# Fitting a nanobody to an Agrobacterium DUF3768 protein

How does a binder cover a surface where greasy side chains lie among charged groups and exposed backbone? Burying hydrocarbon is favorable, but polar groups that lose their water need new partners. A nanobody faces this problem on the DUF3768 domain-containing protein from the Agrobacterium tumefaciens complex.

Target sequence: MGCAFKQNISGNAAGRAAAIREKNDAFRKSLSSGRVVLTPGVTNLNADHQRAVISGMKDFDDFSTDNDPYGEHDFGAVTVEDAVFFWKIDYYDLDLQFGSSDPADDDVTCRVLTIMRADEY

Starting nanobody: QVQLVESGGGLAKPGGSLRLSCVATGTFYYNLAPGWYRQAPGKDRELVAEIVIIIEFNYADSVKGRFTISRDDAKNAVYLQMSDLKSEDTAVYYCNILVLDKPRYPHGLKNYWGQGTRVTVSS

Computed backbone of the complex, before any changes:
């Protein structure tokens, strides 16, 4: 279902980060709780290649303090047929005009997942 | 600028079918998340169907198995085939697209809506 699903979250800053991570993981794997954007470097791939990039993104779990220092699971890289692709979740307001005032709050946040070639980053 | 023109709404009987069309015109970089939304009187606008990626679609639970979204990139068109229509499908139906305004990250986003086409299902 697009943006504007409600989900109650409580907690301090650490609990907020964990809640953000849970929402990002759910969105990345389901593609159903936000908006998904494919750049030309991805849309120009044939269908099997696109499937491989998307599957690699859904299966990604190599988060570390080097590539995910805040623990939000909002960015990663996958390599398919010697090409590197990035995926990134950005947090917008519901109208997609400004950044979200609270990424842990679905009442004010629309997640946008961008899937791109590394050279489009 | 992008303009969206919807058509195909109208009056149907329960169990009937309609096909909605949405044609995008103008200059845009990419049509990334085409979808259909609907708004019944006194209710919030809700997602009906969207194309997420080439092999992934989302449908509202209330329309699964009855409605089908599709696209024709040569015509810059998005369609909603509605079958087995019910009175609760009565609403104004809106086409929506999300467009990149930059070729590189951060890409910038623009969100476009059509003006709506009314669907009425009455016994």
């Amino acid at each position: 279902m697009g943006c504007a699903f409600k989900q109650n979250i409580s907690g301090n800053a650490a609990g907020r980060a964990a809640a953000i991570r849970e929402k990002n993981d759910a969105f990345r794997k389901s593609l159903s709780s936000g908006r998904v954007v494919l750049t030309p470097g991805v849309t120009n791939l044939n269908a099997d290649h696109q499937r491989a990039v998307i599957s690699g993104m859904k299966d990604f779990d190599d988060f570390s303090t080097d590539n995910d220092p805040y623990g939000e699971h909002d960015f990663g890289a996958v390599t398919v047929e010697d090409a590197v692709f990035f995926w990134k979740i950005d947090y917008y307001d519901l109208d997609l005009q400004f950044g979200s005032s609270d990424p842990a709050d679905d009442d004010v946040t629309c997640r946008v997942l961008t899937i791109m070639r590394a050279d489009e980053y | 600028q992008v303009q969206l023109v919807e058509s195909g709404g109208g009056l149907a009987k329960p169990g009937g079918s309609l096909r909605l069309s949405c044609v995008a015109t103008g200059t845009f970089y990419y049509n990334l998340a085409p979808g259909w939304y609907r708004q019944a009187p006194g209710k919030d606008r809700e997602l009906v169907a969207e194309i997420v990626i080439i092999i992934e679609f989302n449908y509202a639970d209330s329309v699964k198995g009855r409605f089908t979204i599709s696209r024709d990139d040569a015509k810059n068109a998005v369609y909603l085939q509605m079958s087995d229509l019910k009175s609760e499908d009565t609403a104004v139906y809106y086409c929506n697209i999300l467009v990149l305004d930059k070729p590189r990250y951060p890409h910038g986003l623009k969100n476009y809506w059509g003006q709506g086409t009314r669907v009425t299902v009455s016994s």

All structures and binding outcomes here are computed, not measured. Residues are numbered sequentially along each chain, without an antibody scheme. Each design edits the baseline, the best nanobody so far.

## Design 1

Binder Leu98, in CDR3, rests against target Arg35, Val37 and Leu96, and binder Leu100 against target Val37 and Thr39. Is methionine in place of Leu98, with valine in place of Leu100, harmful or helpful?

Very harmful, by prediction. No reliable binding arrangement emerges, so contacts cannot explain the loss. One or both leucines may supply a necessary shape.

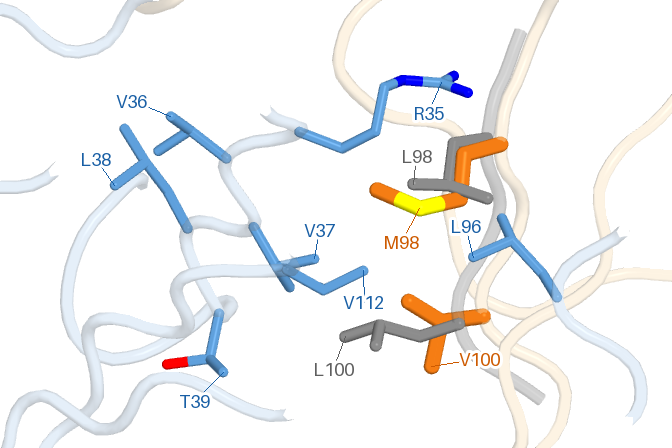
Methionine in place of Leu98 and valine in place of Leu100 near target Arg35, Val37 and Thr39, with old side chains gray, new ones orange and target residues blue. Each close-up shows one of several predicted models, with close polar atoms joined by dashes; the description keeps to bonds found in a majority of the models.

## Design 2

Binder Leu32 touches target Val37, and binder Asn58 touches target Ser32. Does asparagine in place of Leu32, with lysine in place of Asn58, rate as positive, negative or null for affinity?

Positive in the prediction, and both edits enter the baseline. Asn32 only grazes the target, but Lys58 hydrogen-bonds to the backbone of target Ser32 and Gly34. Binder Glu50 also gains a salt bridge to target Arg35. These polar links may explain the gain, though neither edit is tested alone.

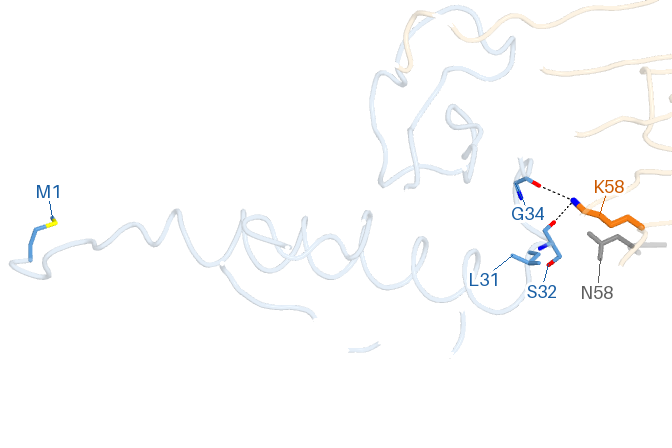
Lysine in place of Asn58, beside target Leu31, Ser32 and Gly34.

## Design 3

Binder Arg104 lies against target Tyr121. With histidine in place of Arg104, does the nanobody bind less well than the baseline?

No, it is predicted to bind better, and the edit is kept. His104 hydrogen-bonds to the backbone of target Asp119 and touches Glu120, while binder Leu100 regains target Val37 and Thr39. The compact ring may fit the target's chain end better than a long, flexible arginine.

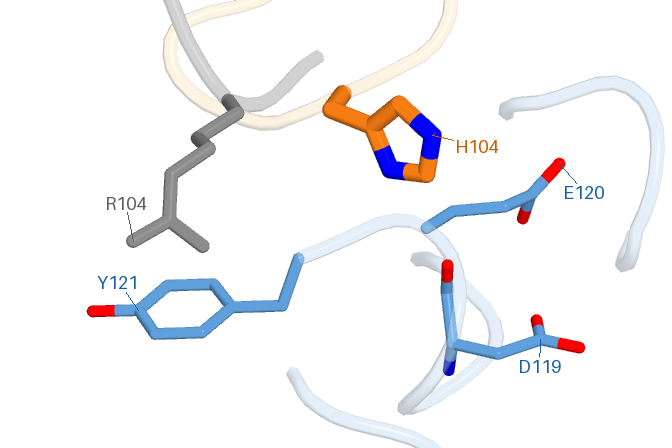
Histidine in place of Arg104 near target Asp119, Glu120 and Tyr121, with the old binder laid onto the new pose.

## Design 4

Binder Asn32 touches target Val37 and now bonds to the backbone of Leu38. Binder Ala33 bonds through its backbone to target Arg35, and binder Leu100 covers target Val37 and Thr39. Would a nanobody built with tyrosine in place of Asn32, glutamate in place of Ala33 and glutamine in place of Leu100 beat the baseline?

Probably not; it is predicted to fall far short. Glu33 gains a salt bridge to target Arg35, but binder Glu50 loses its own. Tyr32 lacks the backbone bond, and Gln100 scarcely reaches target Val37. Swapping salt bridges plausibly does little to repay the lost packing.

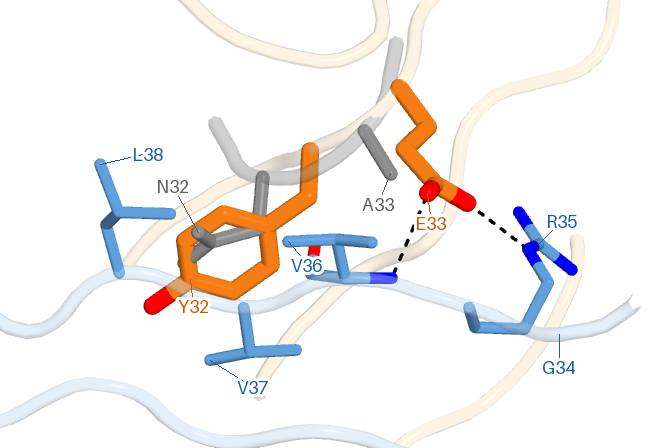
Glutamate in place of Ala33 and tyrosine in place of Asn32, near target Arg35, Val36 and Val37.

## Design 5

Binder Lys58 bonds to the target backbone at Ser32 and Gly34. Binder Leu98 meets target Arg35, Val37 and Leu96, and binder Leu109 meets target Val37, Tyr92 and Val112. What is the call on arginine in place of Lys58, glycine in place of Leu98 and isoleucine in place of Leu109: keep, cut or indifferent?

Cut; predicted binding worsens sharply. The complex is too uncertain to read contacts from. Glycine could leave a cavity, but the other edits may share the blame.

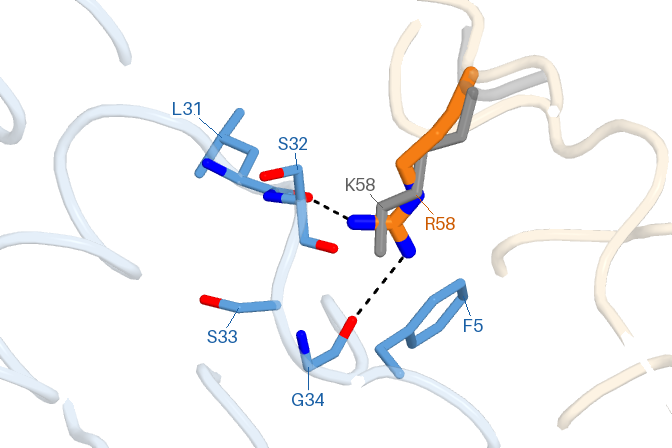
Arginine in place of Lys58, near target Ser32, Ser33 and Gly34.

## Design 6

Binder Tyr30 touches target Thr43, and binder Leu98 spans target Arg35, Val37 and Leu96. Binder Tyr105 lies against target Lys88, Met116 and Tyr121 and hydrogen-bonds to Asp90. Are serine in place of Tyr30, valine in place of Leu98 and tryptophan in place of Tyr105 harmful or helpful together?

Harmful, as modelled. Ser30 hardly meets the target, Val98 misses target Val37, and Trp105 gives up target Asp90 and Met116. Valine may be too short, although its effect is not isolated.

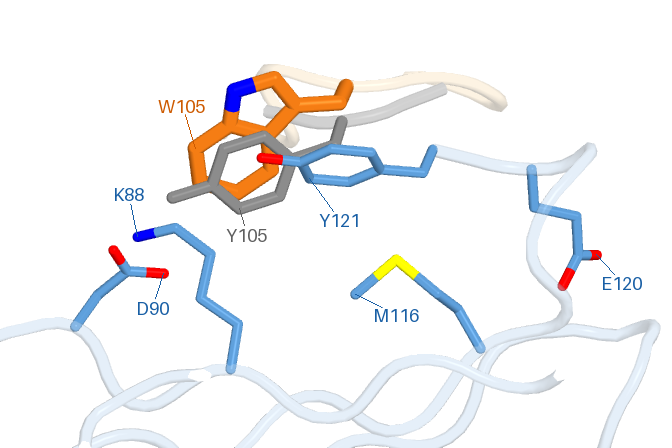
Tryptophan in place of Tyr105, near target Lys88, Asp90, Met116 and Tyr121.

## Design 7

Binder Tyr30 rests on target Thr43, and binder Asn96 hydrogen-bonds to target Arg35. Is phenylalanine in place of Tyr30, with serine in place of Asn96, positive, negative or null for affinity?

Strongly negative, by prediction. Phe30 only brushes target Leu38, and Ser96 loses the hydrogen bond. Serine may lack the reach to secure the target's arginine, though the missing tyrosine hydroxyl could also matter.

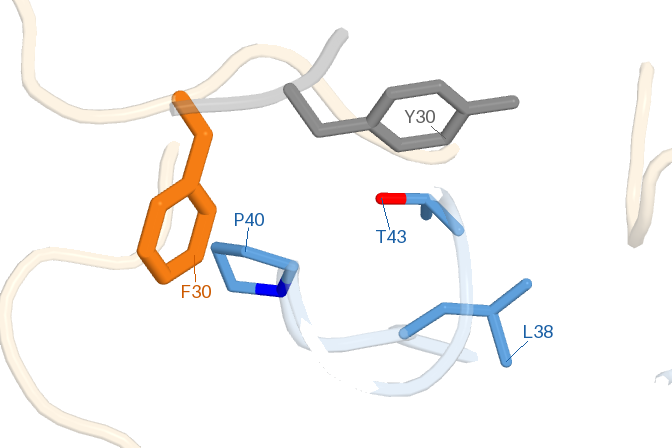
Phenylalanine in place of Tyr30, near target Leu38, Pro40 and Thr43.

## Design 8

Binder Ile55 touches target Arg51, binder His104 engages target Asp119 and Glu120, and binder Leu109 covers target Val37, Tyr92 and Val112. With valine in place of Ile55, valine in place of His104 and serine in place of Leu109, does the nanobody bind less well?

Yes, it is expected to bind less well. Val55 keeps its contact, Val104 loses the bond to the target backbone, and Ser109 makes only glancing contact. Either loss could contribute.

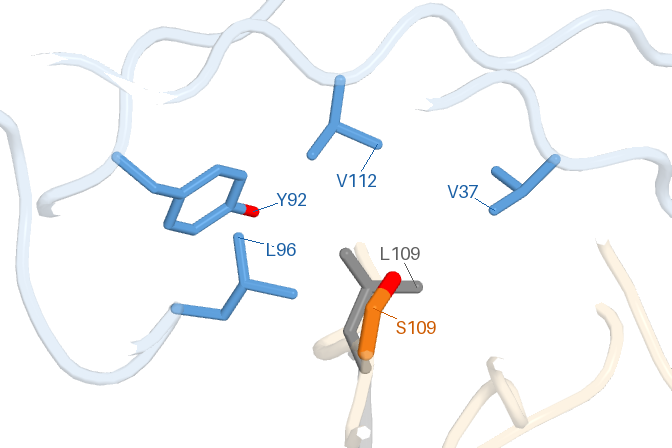
Serine in place of Leu109, near target Val37, Tyr92, Leu96 and Val112.

## Design 9

Binder Tyr105 contacts target Lys88, Asp90, Met116, Glu120 and Tyr121. If built with arginine in place of Tyr105, would the nanobody beat the baseline?

Probably not; they are predicted to be about even. Arg105 merely skims target Glu120, while binder Asn111 gains a bond to the backbone of target Asp95. The contacts do not readily explain this tolerance, but they suggest that a well-connected residue can be dispensable.

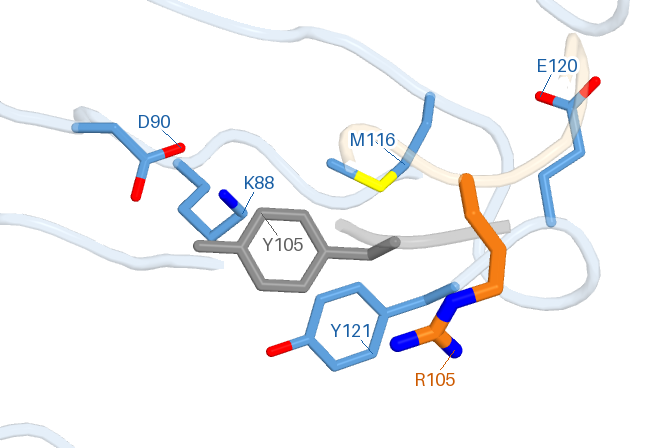
Arginine in place of Tyr105, near target Lys88, Asp90 and Glu120.

## Design 10

Binder Leu100 covers target Val37 and Thr39, binder Pro103 grazes target Glu120, and binder Leu109 meets target Val37, Tyr92 and Val112. Keep, cut or indifferent for valine in place of Leu100, tyrosine in place of Pro103 and tryptophan in place of Leu109?

Cut; computed binding is far worse. Neither Val100 nor Tyr103 holds a lasting contact, and Trp109 trades target Val37 for Leu96. Uncovering Val37 is a plausible cause.

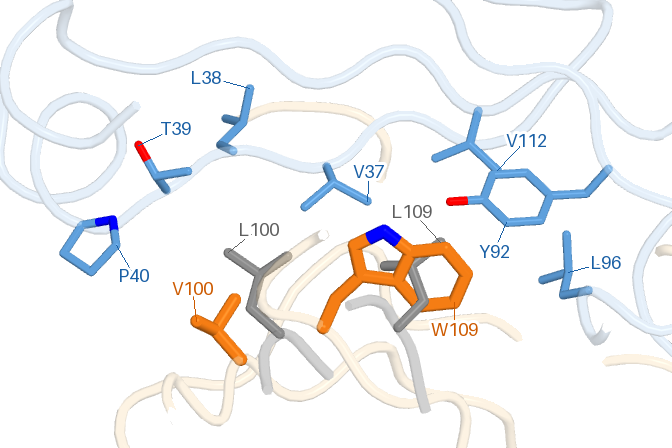
Tryptophan in place of Leu109 and valine in place of Leu100, near target Val37, Thr39, Tyr92 and Leu96.

## Design 11

Binder Leu109 sits on the hydrophobic patch of target Val37, Tyr92 and Val112. Is serine in place of Leu109, on its own, harmful or helpful?

Harmful, the prediction says. Ser109 hardly reaches the patch, and binder Ala33 and Glu50 lose their links to target Arg35. A small polar side chain probably cannot replace leucine's buried surface. This edit could also account for the decline in design 8.

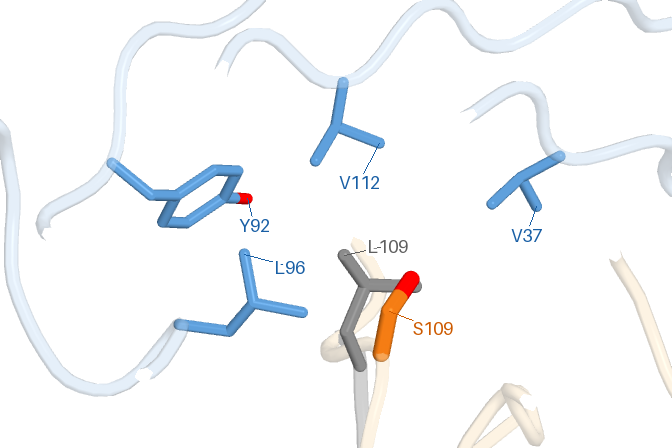
Serine in place of Leu109, with target Val37, Tyr92 and Val112.

## Design 12

Binder Tyr30 touches target Thr43, binder Ile53 meets target Leu38 and Ile54, and binder Leu98 spans target Arg35, Val37 and Leu96. How do methionine in place of Tyr30, leucine in place of Ile53 and proline in place of Leu98 rate: positive, negative or null?

Strongly negative for predicted affinity. There is no dependable pose to inspect. Proline restricts the backbone and lacks an amide hydrogen, so it may distort the base of CDR3, though the edits cannot be separated.

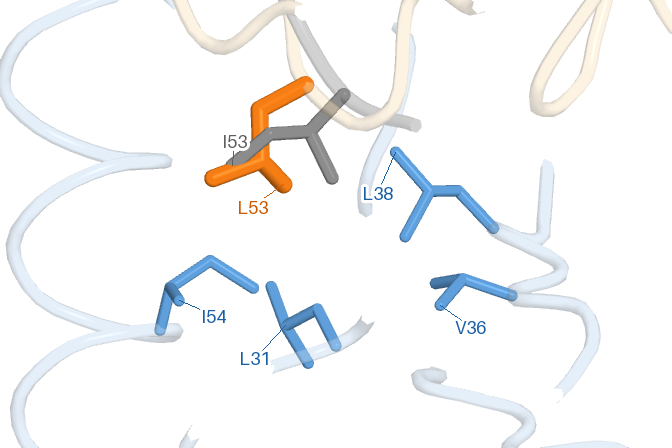
Leucine in place of Ile53, near target Leu31, Val36, Leu38 and Ile54.

## Design 13

Binder Tyr30 touches target Thr43, binder Pro34 has no stable contact, and binder Glu56 only brushes target Ser30, Leu31 and Lys58. With histidine in place of Tyr30, methionine in place of Pro34 and leucine in place of Glu56, does the nanobody bind less well?

No, modelled binding improves, and all three edits join the baseline. Leu56 settles against target Val36, while His30 and Met34 make no persistent contact. The pose shifts: binder Asn31 gains target Thr39 and Pro40, as binder Asn32 and Ala33 lose hydrogen bonds. New hydrophobic packing may help, but so may loop changes from removing proline.

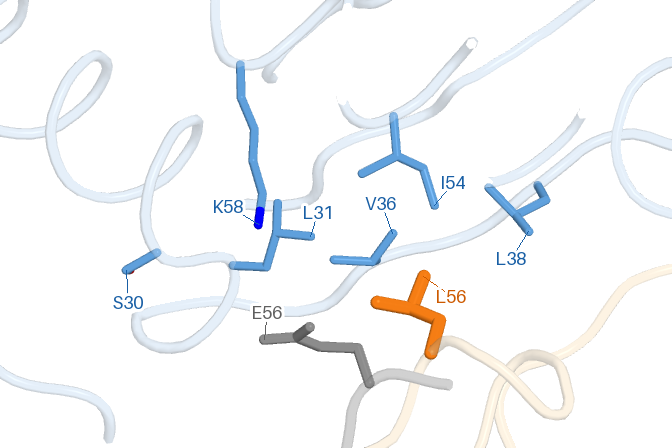
Leucine in place of Glu56, near target Leu31, Val36 and Lys58.

## Design 14

Binder Tyr105 now lies against target Asp90, Tyr91, Tyr92 and Gly99, bonding to the backbone of Tyr91. Binder Pro106 grazes target Tyr92. Would a nanobody with isoleucine in place of Tyr105 and serine in place of Pro106 beat the baseline?

Probably not; they are expected to be about level, so the baseline stays. Ile105 contacts target Thr114 and Met116, and Ser106 has no regular partner. The new packing may offset what is lost.

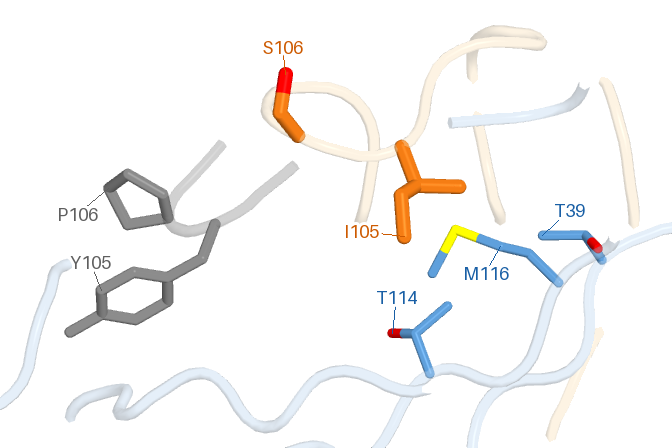
Isoleucine in place of Tyr105 and serine in place of Pro106 near target Thr39, Thr114 and Met116, with the old binder laid onto the new pose.

## Design 15

Binder Pro106 only skims target Tyr92. What is the call on glycine in place of Pro106: keep, cut or indifferent?

Indifferent; predicted binding is about flat, and the baseline stands. Gly106 holds no contact. Binder Tyr105 lets go of target Tyr91 while binder Leu100 regains target Thr39, so small rearrangements may cancel.

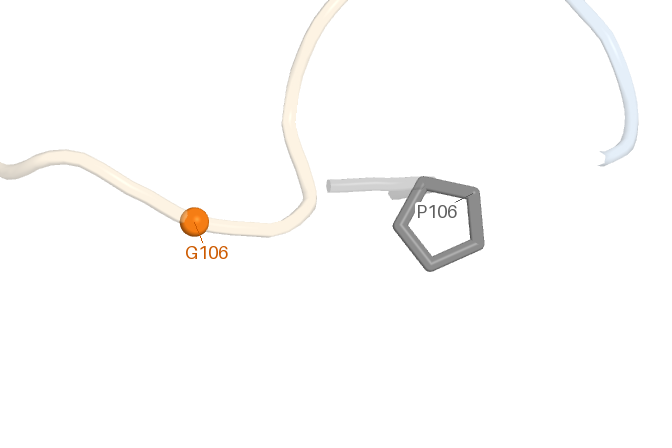
Glycine in place of Pro106, with the old binder laid onto the new pose and no target residue near enough to draw.

## What this target wants from a binder

Design 13 is the best overall, with far better predicted binding than the start. It carries His30, Asn32, Met34, Leu56, Lys58 and His104.

Final nanobody: QVQLVESGGGLAKPGGSLRLSCVATGTFYHNNAMGWYRQAPGKDRELVAEIVIIILFKYADSVKGRFTISRDDAKNAVYLQMSDLKSEDTAVYYCNILVLDKPHYPHGLKNYWGQGTRVTVSS

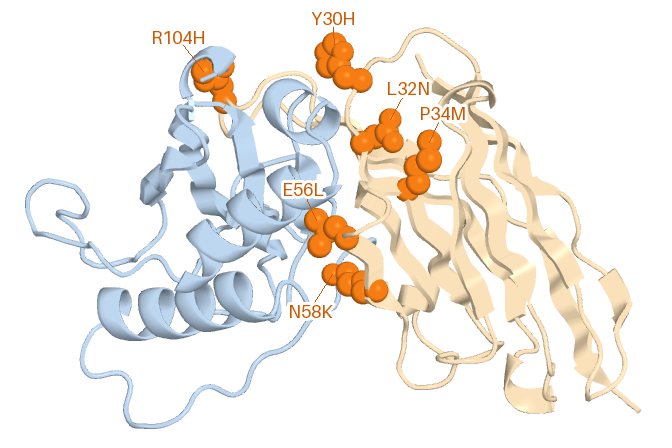
The final complex, with the target pale blue, the binder pale orange and side chains that differ from the start as orange spheres.

The predictions favor leucines at binder positions 98, 100 and 109, covering target Val37, Tyr92, Leu96 and Val112. Every design that alters one fares worse, although only Leu109 is tested alone. The best design adds hydrophobic contact from binder Leu56 to target Val36.

Around this core, they favor polar partners: binder Glu50 and Asn96 for target Arg35, and binder Lys58 for the target backbone at Gly34. Histidine is preferred to arginine at binder position 104, while positions 105 and 106 tolerate quite different side chains.

They argue against shrinking or reshaping the core leucines, making them polar, or giving up the hydrogen bond from binder Asn96 to target Arg35.